# Design review: a minibinder against cell wall protein PRY3-like

The target is cell wall protein PRY3-like, from Enteropneusta.

Target sequence: MCLKESQLCDGLIYCLDYSDEVECGYGETDSNGCTVPKQMGNSGTKYFEDQLLEAHNYFRCLHGVEPLTWDSSLAQTGQLVAQDNADRGMLKHSSYGYGENLAMSGLEDMSYATGYGFVKMWYDEIDFYNYNNPGFFSSTGHFTQVVWADSKTLGCGAVDDGTRVWLACEYSPPGNYNNKFSSNVPQPL

Starting binder sequence: MKLKITKRKAKGLAYMLTLKDEEGNKRFLSIPKALIEVDEGDEVEKDPDNNEYYFEHNGEKATYLL

The two are predicted to dock like this:
Amino acid sequence: MCLKESQLCDGLIYCLDYSDEVECGYGETDSNGCTVPKQMGNSGTKYFEDQLLEAHNYFRCLHGVEPLTWDSSLAQTGQLVAQDNADRGMLKHSSYGYGENLAMSGLEDMSYATGYGFVKMWYDEIDFYNYNNPGFFSSTGHFTQVVWADSKTLGCGAVDDGTRVWLACEYSPPGNYNNKFSSNVPQPL
Amino acid sequence: MKLKITKRKAKGLAYMLTLKDEEGNKRFLSIPKALIEVDEGDEVEKDPDNNEYYFEHNGEKATYLL
């Protein structure tokens, strides 16, 4: 009732009872052992940090890449970056020296972005990635950092400023090094 | 550099854009929907020296930094 079919399973919560995220295969494990993040249908009951980590590790699994582990020092850095961007009203990369993905979402649409929804925004740049010409491109740099094999730890921070959510995720070691894309950004399994 | 949006696909939290320059070369870019509304035919400027993109739609302006 509160949904169009195109709104199902897109990582947005449109219904207060979470009915829009039921039956999306959450928690199901595919033949390669990759488990869709379980909390998409219950995202109101799962911490945002857990959603972000699980979503990263789901997409990394699709590429045969080892999971990231959470680092609270990186999360503190992400919080500072998210706050700075909220204060300035613009997404701008920091100079802390980590790998970094930035995002924002509005609150006006009676929907809330989930951690899965934010990471999917970054991962979907895979549609622009050319495996026959690996490298850094502004069109794919978020995707390549999400799946960057040599990155081991993740920490994210977020700020809700009343109109938008501002997100910054920090990665260590940083990804997107020239000449390292072939080994760090494998094709999906 | 002057670019034009030739295709816009809404997907989750993003608009996935195909842009063309004045020579017809394609570029792709994903932007947050919350950044700014955009339509096919809108002009976009890119700083030639960095990954800064400048959007304008119905008088509203936004800068996207990568």
């Amino acid at each position: 009732m509160c949904l169009k079919e195109s709104q199902l399973c897109d990582g947005l919560i449109y219904c207060l009872d979470y009915s829009d995220e039921v039956e999306c295969g959450y928690g199901e494990t595919d033949s390669n052992g990759c488990t869709v993040p379980k909390q998409m249908g219950n995202s109101g009951t799962k911490y945002f940090e857990d959603q972000l980590l699980e979503a990263h590790n789901y997409f990394r699994c699709l590429h045969g890449v080892e999971p990231l582990t959470w680092d609270s020092s990186l999360a503190q850095t992400g919080q500072l970056v998210a706050q700075d961007n909220a204060d300035r009203g613009m997404l701008k990369h920091s100079s802390y020296g980590y790998g970094e993905n930035l995002a924002m979402s509005g609150l006006e649409d009676m929907s809330y972005a989930t951690g899965y929804g934010f990471v999917k925004m970054w991962y979907d740049e895979i549609d622009f990635y050319n495996y026959n010409n690996p490298g850094f491109f502004s069109s794919t740099g978020h995707f390549t950092q999400v799946v960057w094999a040599d990155s081991k730890t993740l920490g994210c921070g977020a700020v809700d400023d009343g109109t938008r959510v501002w997100l910054a995720c920090e990665y260590s070691p940083p990804g997107n090094y020239n000449n390292k894309f072939s080994s760090n950004v494998p094709q999906p399994l | 550099m002057k670019l034009k949006i030739t295709k816009r696909k809404a997907k989750g939290l993003a608009y996935m854009l195909t842009l063309k320059d004045e020579e017809g070369n394609k570029r792709f870019l994903s932007i947050p929907k919350a950044l700014i509304e955009v339509d096919e035919g809108d002009e976009v400027e890119k700083d030639p020296d960095n990954n800064e993109y400048y959007f304008e739609h119905n008088g509203e302006k936004a800068t996207y930094l990568l």

Nothing here is measured in a lab: every structure and every effect on binding is a computed prediction.

## The binder's sheet and the loop at position 13

The first variant carries L17F in the binder's second strand, where leucine only grazes target F128. Basically, L17F pushes predicted binding far downward. The variant has no reliable bound structure, and so marginal a contact does not explain the loss. The larger ring may disturb the binder's own packing. The starting design remains the running best.

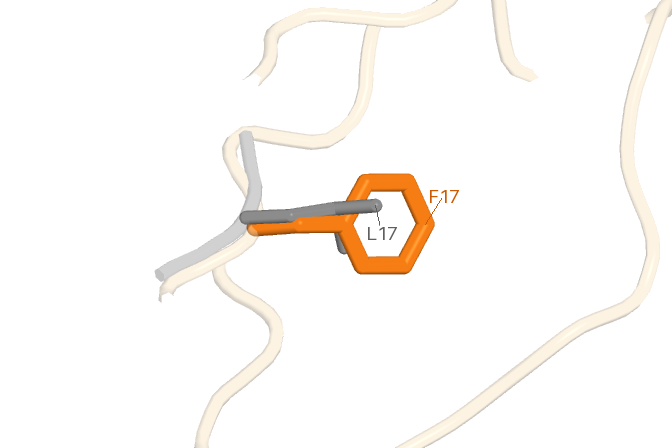
L17F overlaid on the earlier design's pose, with the old side chain gray, the new one orange and no target residue (blue in other close-ups) near enough to draw. Throughout, dashed lines are the polar contacts of just the one model drawn; a bond that most other predictions lack is treated as absent in the text.

The next variant combines L13F and S30A. Binder L13 reaches from a loop into a largely nonpolar patch of target L12, A113, G117, F118 and M121, while binder S30, in the third strand, rests against target E125. The binder with both mutations is expected to bind far less avidly than the running best. It cannot be placed on the target with confidence. Phenylalanine may crowd the patch, or the serine hydroxyl may be missed, but the two effects cannot be separated. Neither mutation is kept.

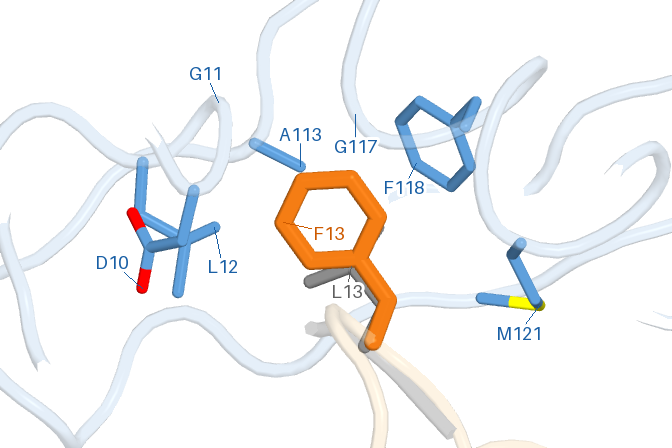
L13F overlaid on the earlier pose, among target residues including L12, A113, G117, F118 and M121.

## The sixth strand and the rest of the sheet

T63I changes a sixth-strand threonine that lies against target M90. Once T63I is introduced, the design becomes a tighter binder in the prediction, and it takes over as the running best. The contacts do not explain the gain: I63 has no consistent target partner, and binder L13 loses touch with target G117. Isoleucine keeps the beta branching that suits a strand while removing a hydroxyl, which may be favorable near a methionine.

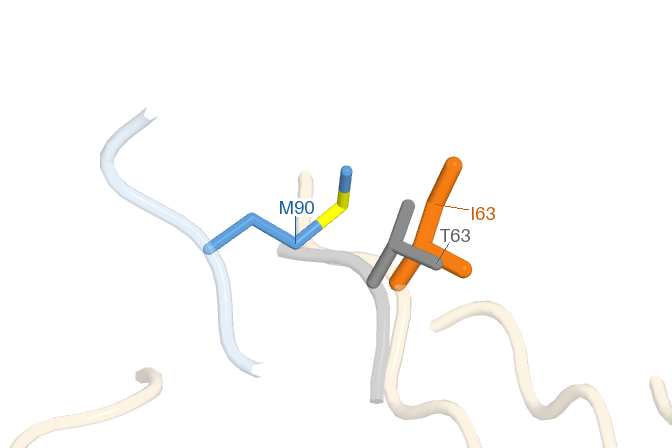
T63I shown with target M90.

On that background, L19F replaces a second-strand leucine that makes no lasting contact with the target. After L19F, the computed affinity is much lower, and the mutation is dropped. No dependable binding mode emerges. As with L17F, a bulkier residue in this strand may upset the fold that presents the binding surface.

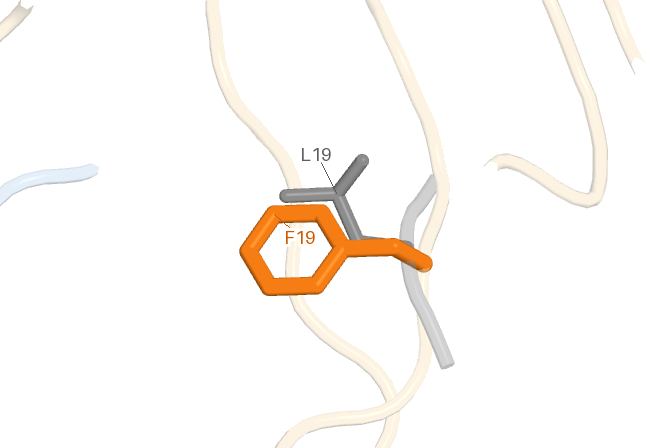
L19F overlaid on the earlier pose, with no target residue close enough to draw.

L65E alters the sixth strand where leucine leans on target M90 and K92. Following L65E, predicted affinity increases relative to the running best. The glutamate still lies along target K92, but now also forms a salt bridge with it and a hydrogen bond to the backbone of target H93. Elsewhere, binder I63 settles against target M90, and binder N51 leaves target S138. The likely advantage is that glutamate retains some side-chain packing while answering a positive charge and a backbone donor, which leucine cannot do. L65E is carried forward with T63I.

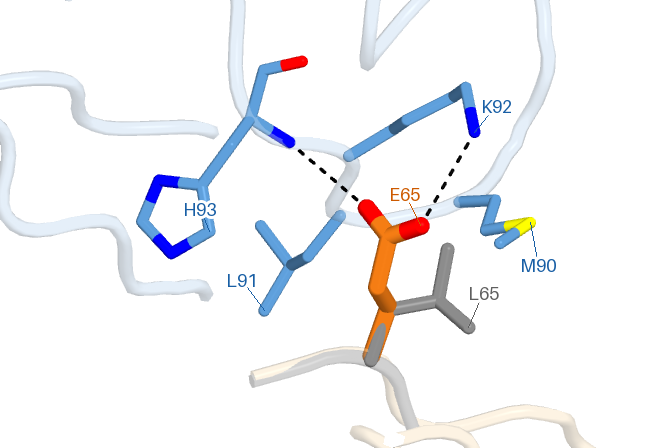
L65E beside target M90, L91, K92 and H93.

Y53F and I63K come together. Binder Y53, in the fifth strand, just brushes target S138 at this stage, and binder I63 sits against target M90. Basically, the pair drives modelled binding sharply downward. There is no trustworthy complex to inspect. Removing the tyrosine hydroxyl may cost a polar interaction, and lysine may be a poor neighbor for methionine, but either mutation could be responsible. Both are discarded.

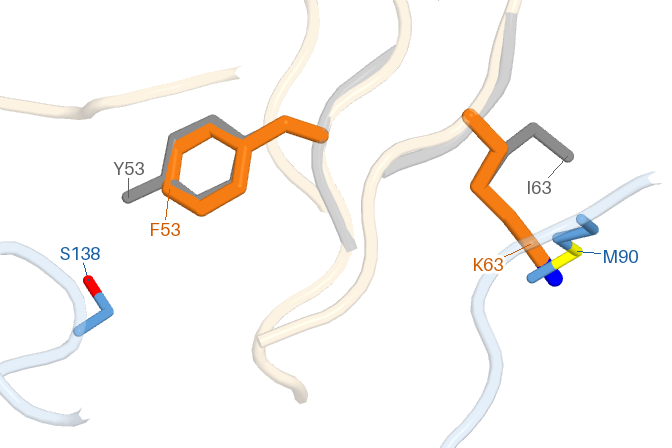
Y53F and I63K overlaid on the earlier pose, with target M90 and S138.

## The third strand and the C-terminus

S30Y puts an aromatic ring where the binder's small serine meets target E125. The binder with S30Y is predicted to bind much less avidly than the running best, so serine stays. The variant finds no convincing position on the target. The third strand probably runs too close to the target helix here to leave room for tyrosine.

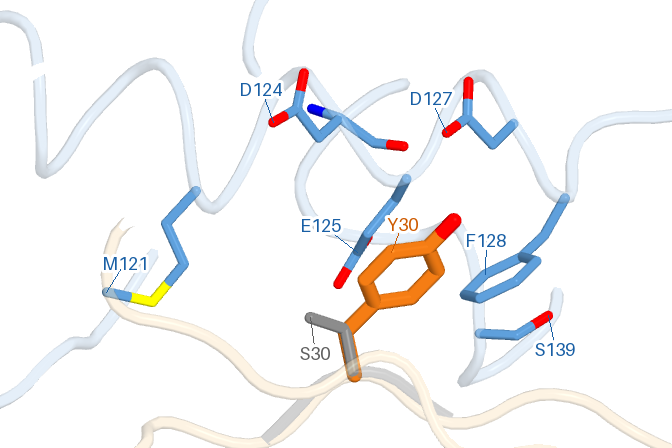
S30Y overlaid on the earlier pose, near target residues including M121, D124, E125 and F128.

Another variant pairs F28Y with L66T. Binder F28, in the third strand, contacts target F128, and the C-terminal L66 contacts target S138. Once both are introduced, the design becomes a tighter binder by prediction and is the new running best. Y28 keeps the contact with target F128. T66 stays against target S138, and its backbone now hydrogen bonds to target H93 and H142. Binder N51 also returns to target S138, and binder E52 gains a salt bridge with target K92. A smaller, polar terminal residue may let the chain end seat better, although neither mutation is tested alone.

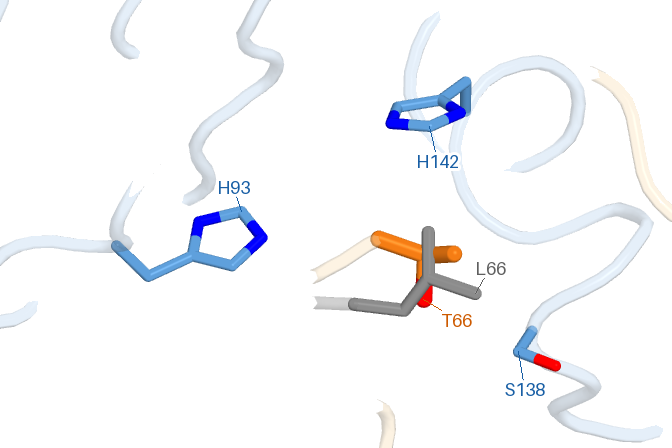
L66T with target H93, S138 and H142.

## The target's helical face and the strand around M104

K11H and L35I change two separate contacts. Binder K11, in the first strand, forms salt bridges with target D124 and D127 despite the nearby positive charge of target K120. Binder L35, in a loop, touches target M104. After these mutations, the predicted affinity is far lower, and neither is retained. The binder shifts on the target: H11 lies against target D10, without either salt bridge, while I35 still reaches target M104. Binder P32 loses target M104, and binder E65 loses its salt bridge with target K92. A short, mostly neutral histidine plausibly cannot hold the acidic pair, though L35I may contribute.

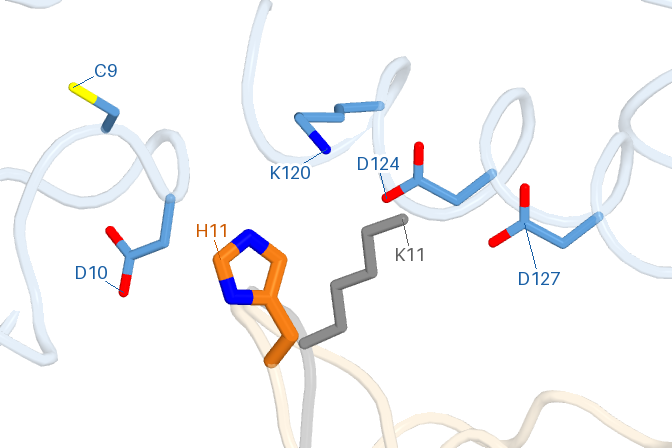
K11H with target C9, D10, K120, D124 and D127.

M16Y replaces a second-strand methionine that lies across target D124 and F128. With the running best as reference, computed affinity decreases following M16Y. Tyrosine keeps both contacts and adds a hydrogen bond to the backbone of target M121. Binder S30 gains a hydrogen bond to target E125, and binder P32 reaches target M121. However, binder K11 loses its packing against target D124 and its salt bridge with D127, and binder N51 parts from target S138. The rigid ring seems to win new interactions at the expense of more useful ones. Methionine stays.

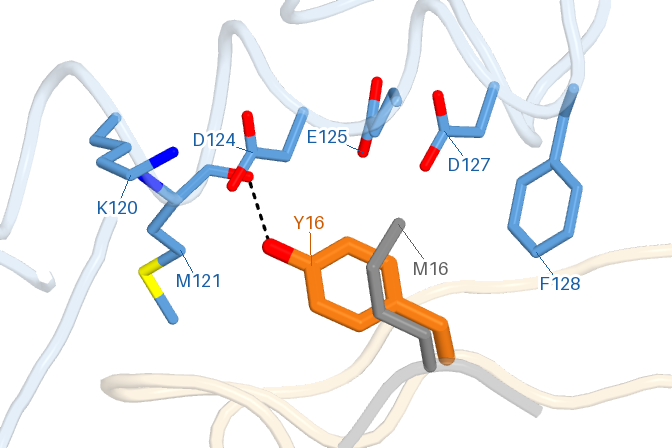
M16Y among target K120, M121, D124, E125, D127 and F128.

S30M lengthens the binder side chain that faces target E125. Basically, S30M pushes expected binding steeply downward, and it is set aside. Methionine touches both E125 and F128 of the target, but binder M16 loses its contact with target D124. Together with S30Y, this suggests a tight space in which even a flexible large residue displaces its neighbors.

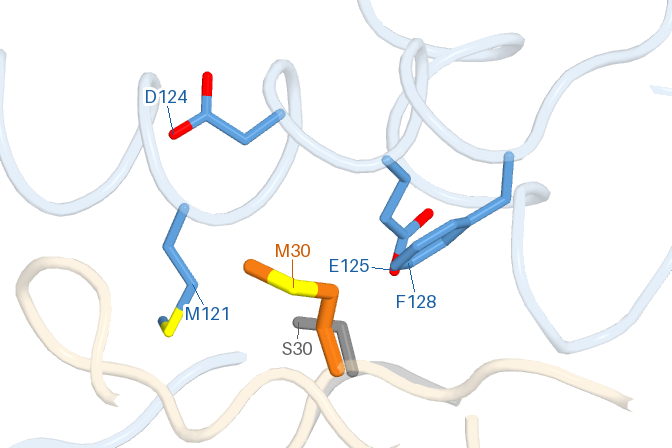
S30M with target M121, D124, E125 and F128.

L13D changes the loop leucine, which in the running best nestles among target L12, S105, D109, A113, F118 and M121. The binder with L13D should, by prediction, bind far less avidly than the running best. No reliable complex is obtained. Aspartate would remove nonpolar surface and bring a negative charge into a mostly hydrophobic site beside target D109, which probably accounts for the loss. Leucine is retained.

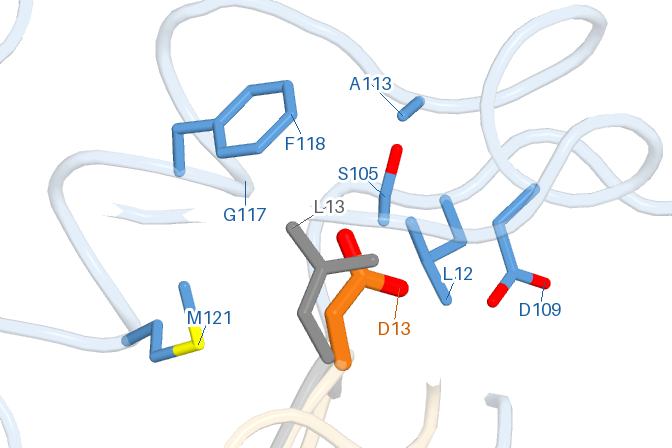
L13D overlaid on the earlier pose, among target residues including L12, D109, A113, F118 and M121.

P32M replaces a third-strand proline that rests on target M104. Once P32M is introduced, the modelled design becomes a much weaker binder, so proline remains. Methionine reaches further, touching target L91, A103, M104 and M121. Yet binder Y64 loses target L91, and the salt bridge between binder E52 and target K92 disappears. The longer side chain may compete with Y64 for space, and proline's constrained backbone may also help shape this strand.

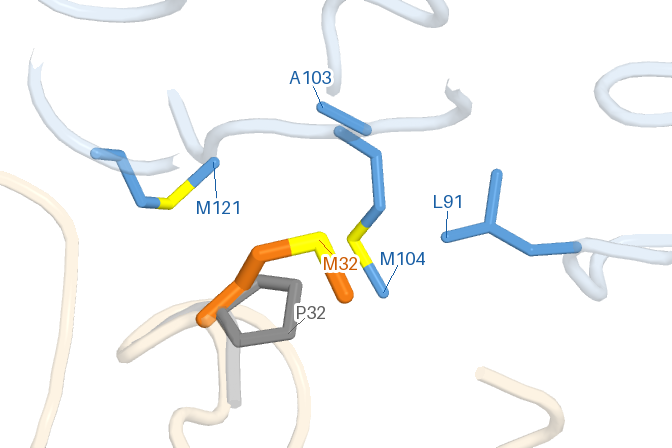
P32M with target L91, A103, M104 and M121.

## Around target F128

M16K and L29H are made together. Binder M16 contacts target D124 and F128, while binder L29, in the third strand, only skims target F128, S138 and S139. After the double mutation, the expected affinity is much lower, and neither change is kept. The bound arrangement is too uncertain to show whether lysine pairs with target D124. Exchanging two hydrophobic residues for polar ones may weaken packing at the interface or within the binder, with each mutation's share unknown.

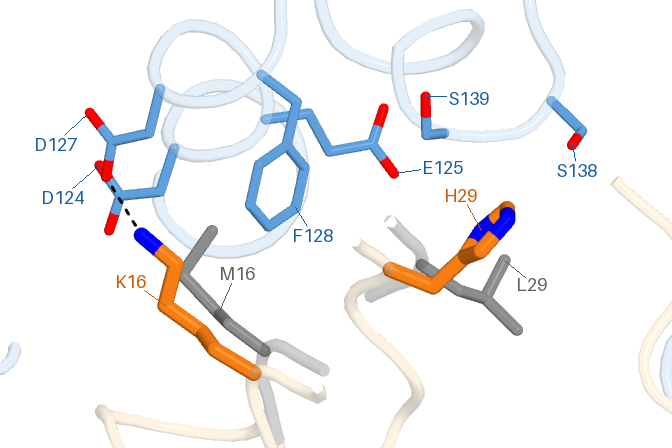
M16K and L29H with target residues including D124, F128, S138 and S139.

Y28G removes the binder ring that lies against target F128. Following Y28G, predicted affinity is roughly maintained relative to the running best. Glycine makes only glancing contact with target F128 and S139, so the ring apparently contributes little net benefit. This hints that L66T mattered more in the earlier pair, without establishing it. The running best keeps Y28.

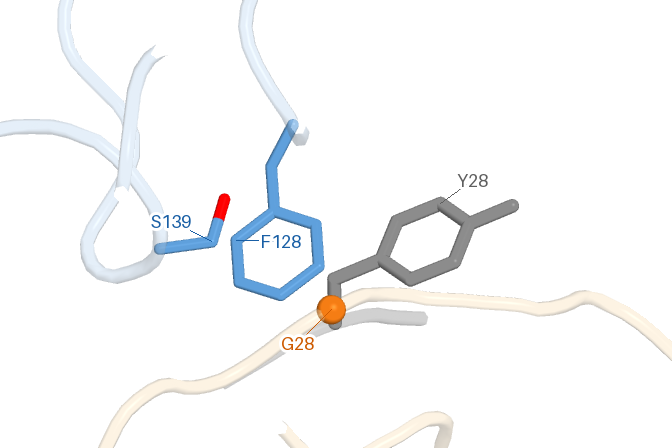
Y28G beside target F128 and S139.

## The binder's loops and the contact with target L91

L13E places glutamate at the loop position where leucine contacts target L12, S105, D109, A113, F118 and M121. Basically, L13E sends computed binding far downward, and it is not adopted. The binder again has no well-defined placement. The extra methylene relative to aspartate offers no rescue, supporting the inference that this patch disfavors a negative charge at either length.

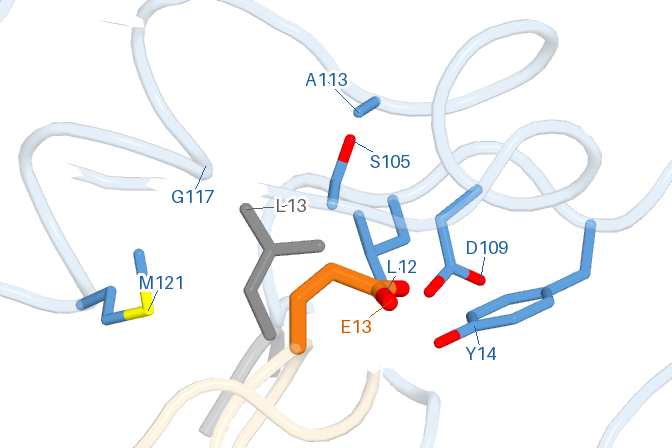
L13E overlaid on the earlier pose, among target residues including L12, S105, D109, A113 and M121.

A10E accompanies L35F in the next variant. Binder A10, in the first strand, has no regular target partner, and binder L35 sits on target M104. The binder with this pair is predicted to bind much less avidly than the running best, which stays unchanged. E10 scarcely reaches target Q7, and F35 remains on target M104. Binder P32 gains target M121, while binder N51 loses target S138. These modest changes do not explain so large a loss. Both variants that alter L35 fare poorly, but each includes a second mutation.

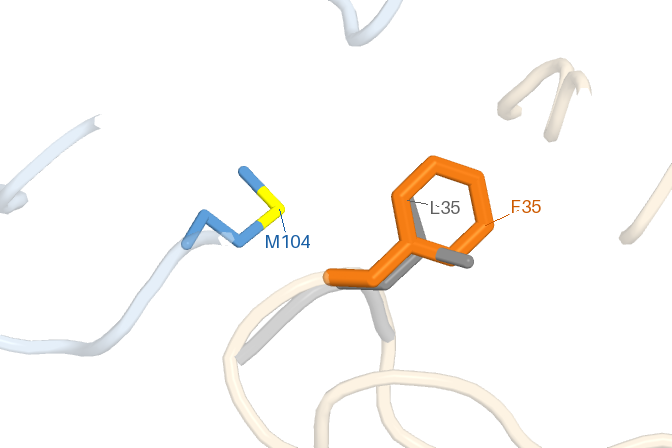
L35F against target M104.

Y64E replaces a sixth-strand tyrosine that lies against target L91. Once Y64E is introduced, the design is expected to be a far weaker binder, and tyrosine stays. No credible bound structure results. Glutamate probably cannot replace the ring's nonpolar contact with leucine. The same residue is favored next door at binder position 65, where it has a target lysine to pair with.

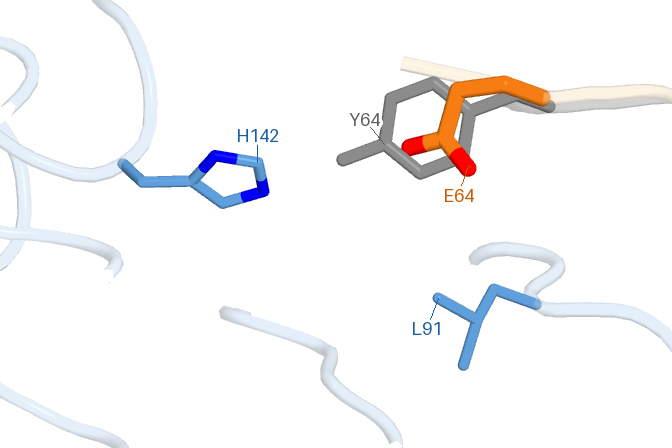
Y64E overlaid on the earlier pose, with target L91 and H142.

## The whole interface

The overall best design carries F28Y, T63I, L65E and L66T. It is predicted to bind far better than the starting design, and its interface is modelled with confidence.

Final binder sequence: MKLKITKRKAKGLAYMLTLKDEEGNKRYLSIPKALIEVDEGDEVEKDPDNNEYYFEHNGEKAIYET

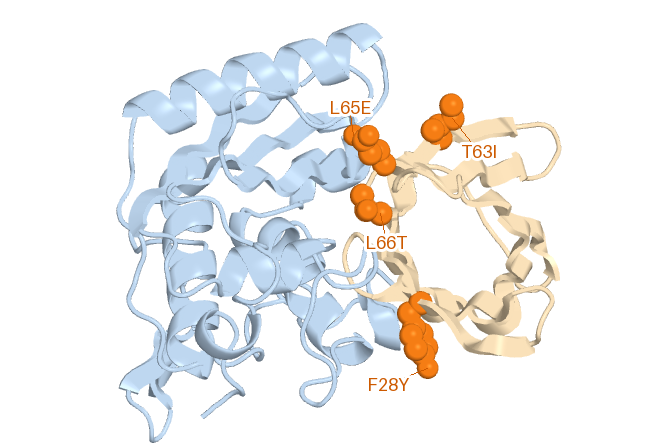
The whole final complex, with the target pale blue, the binder pale orange and the side chains that differ from the start as orange spheres.

Against the target's helical face, the predictions favor keeping the starting chemistry. Binder position 13 suits leucine, in the nonpolar patch around target L12, A113, F118 and M121. Position 16 suits flexible methionine over tyrosine, and position 30 suits a small residue, serine, next to target E125. Binder K11 pairs with target D124 and D127, and both variants modelled with weakened pairing there fare worse, although neither isolates it. Against target M104, binder P32 is favored over methionine, and L35 is the cautious choice. Position 28 appears permissive, since even glycine is tolerated.

Every predicted gain includes a mutation in the binder's C-terminal stretch, which runs along the target loop from M90 to H93. The favored pattern is isoleucine at 63 by target M90, tyrosine at 64 on target L91, and glutamate at 65 to engage target K92 and the H93 backbone. Threonine at 66, supported only in combination with F28Y, goes with backbone hydrogen bonds to target H93 and H142.

The predictions argue against acidic residues at binder positions 13 and 64, large side chains at 30, and phenylalanine at 17 or 19, even though those two positions have little or no contact with the target. They also argue against enlarging a residue merely to add contacts: M16Y, S30M and P32M each touch more of the target, yet each disrupts an existing interaction and lowers predicted affinity.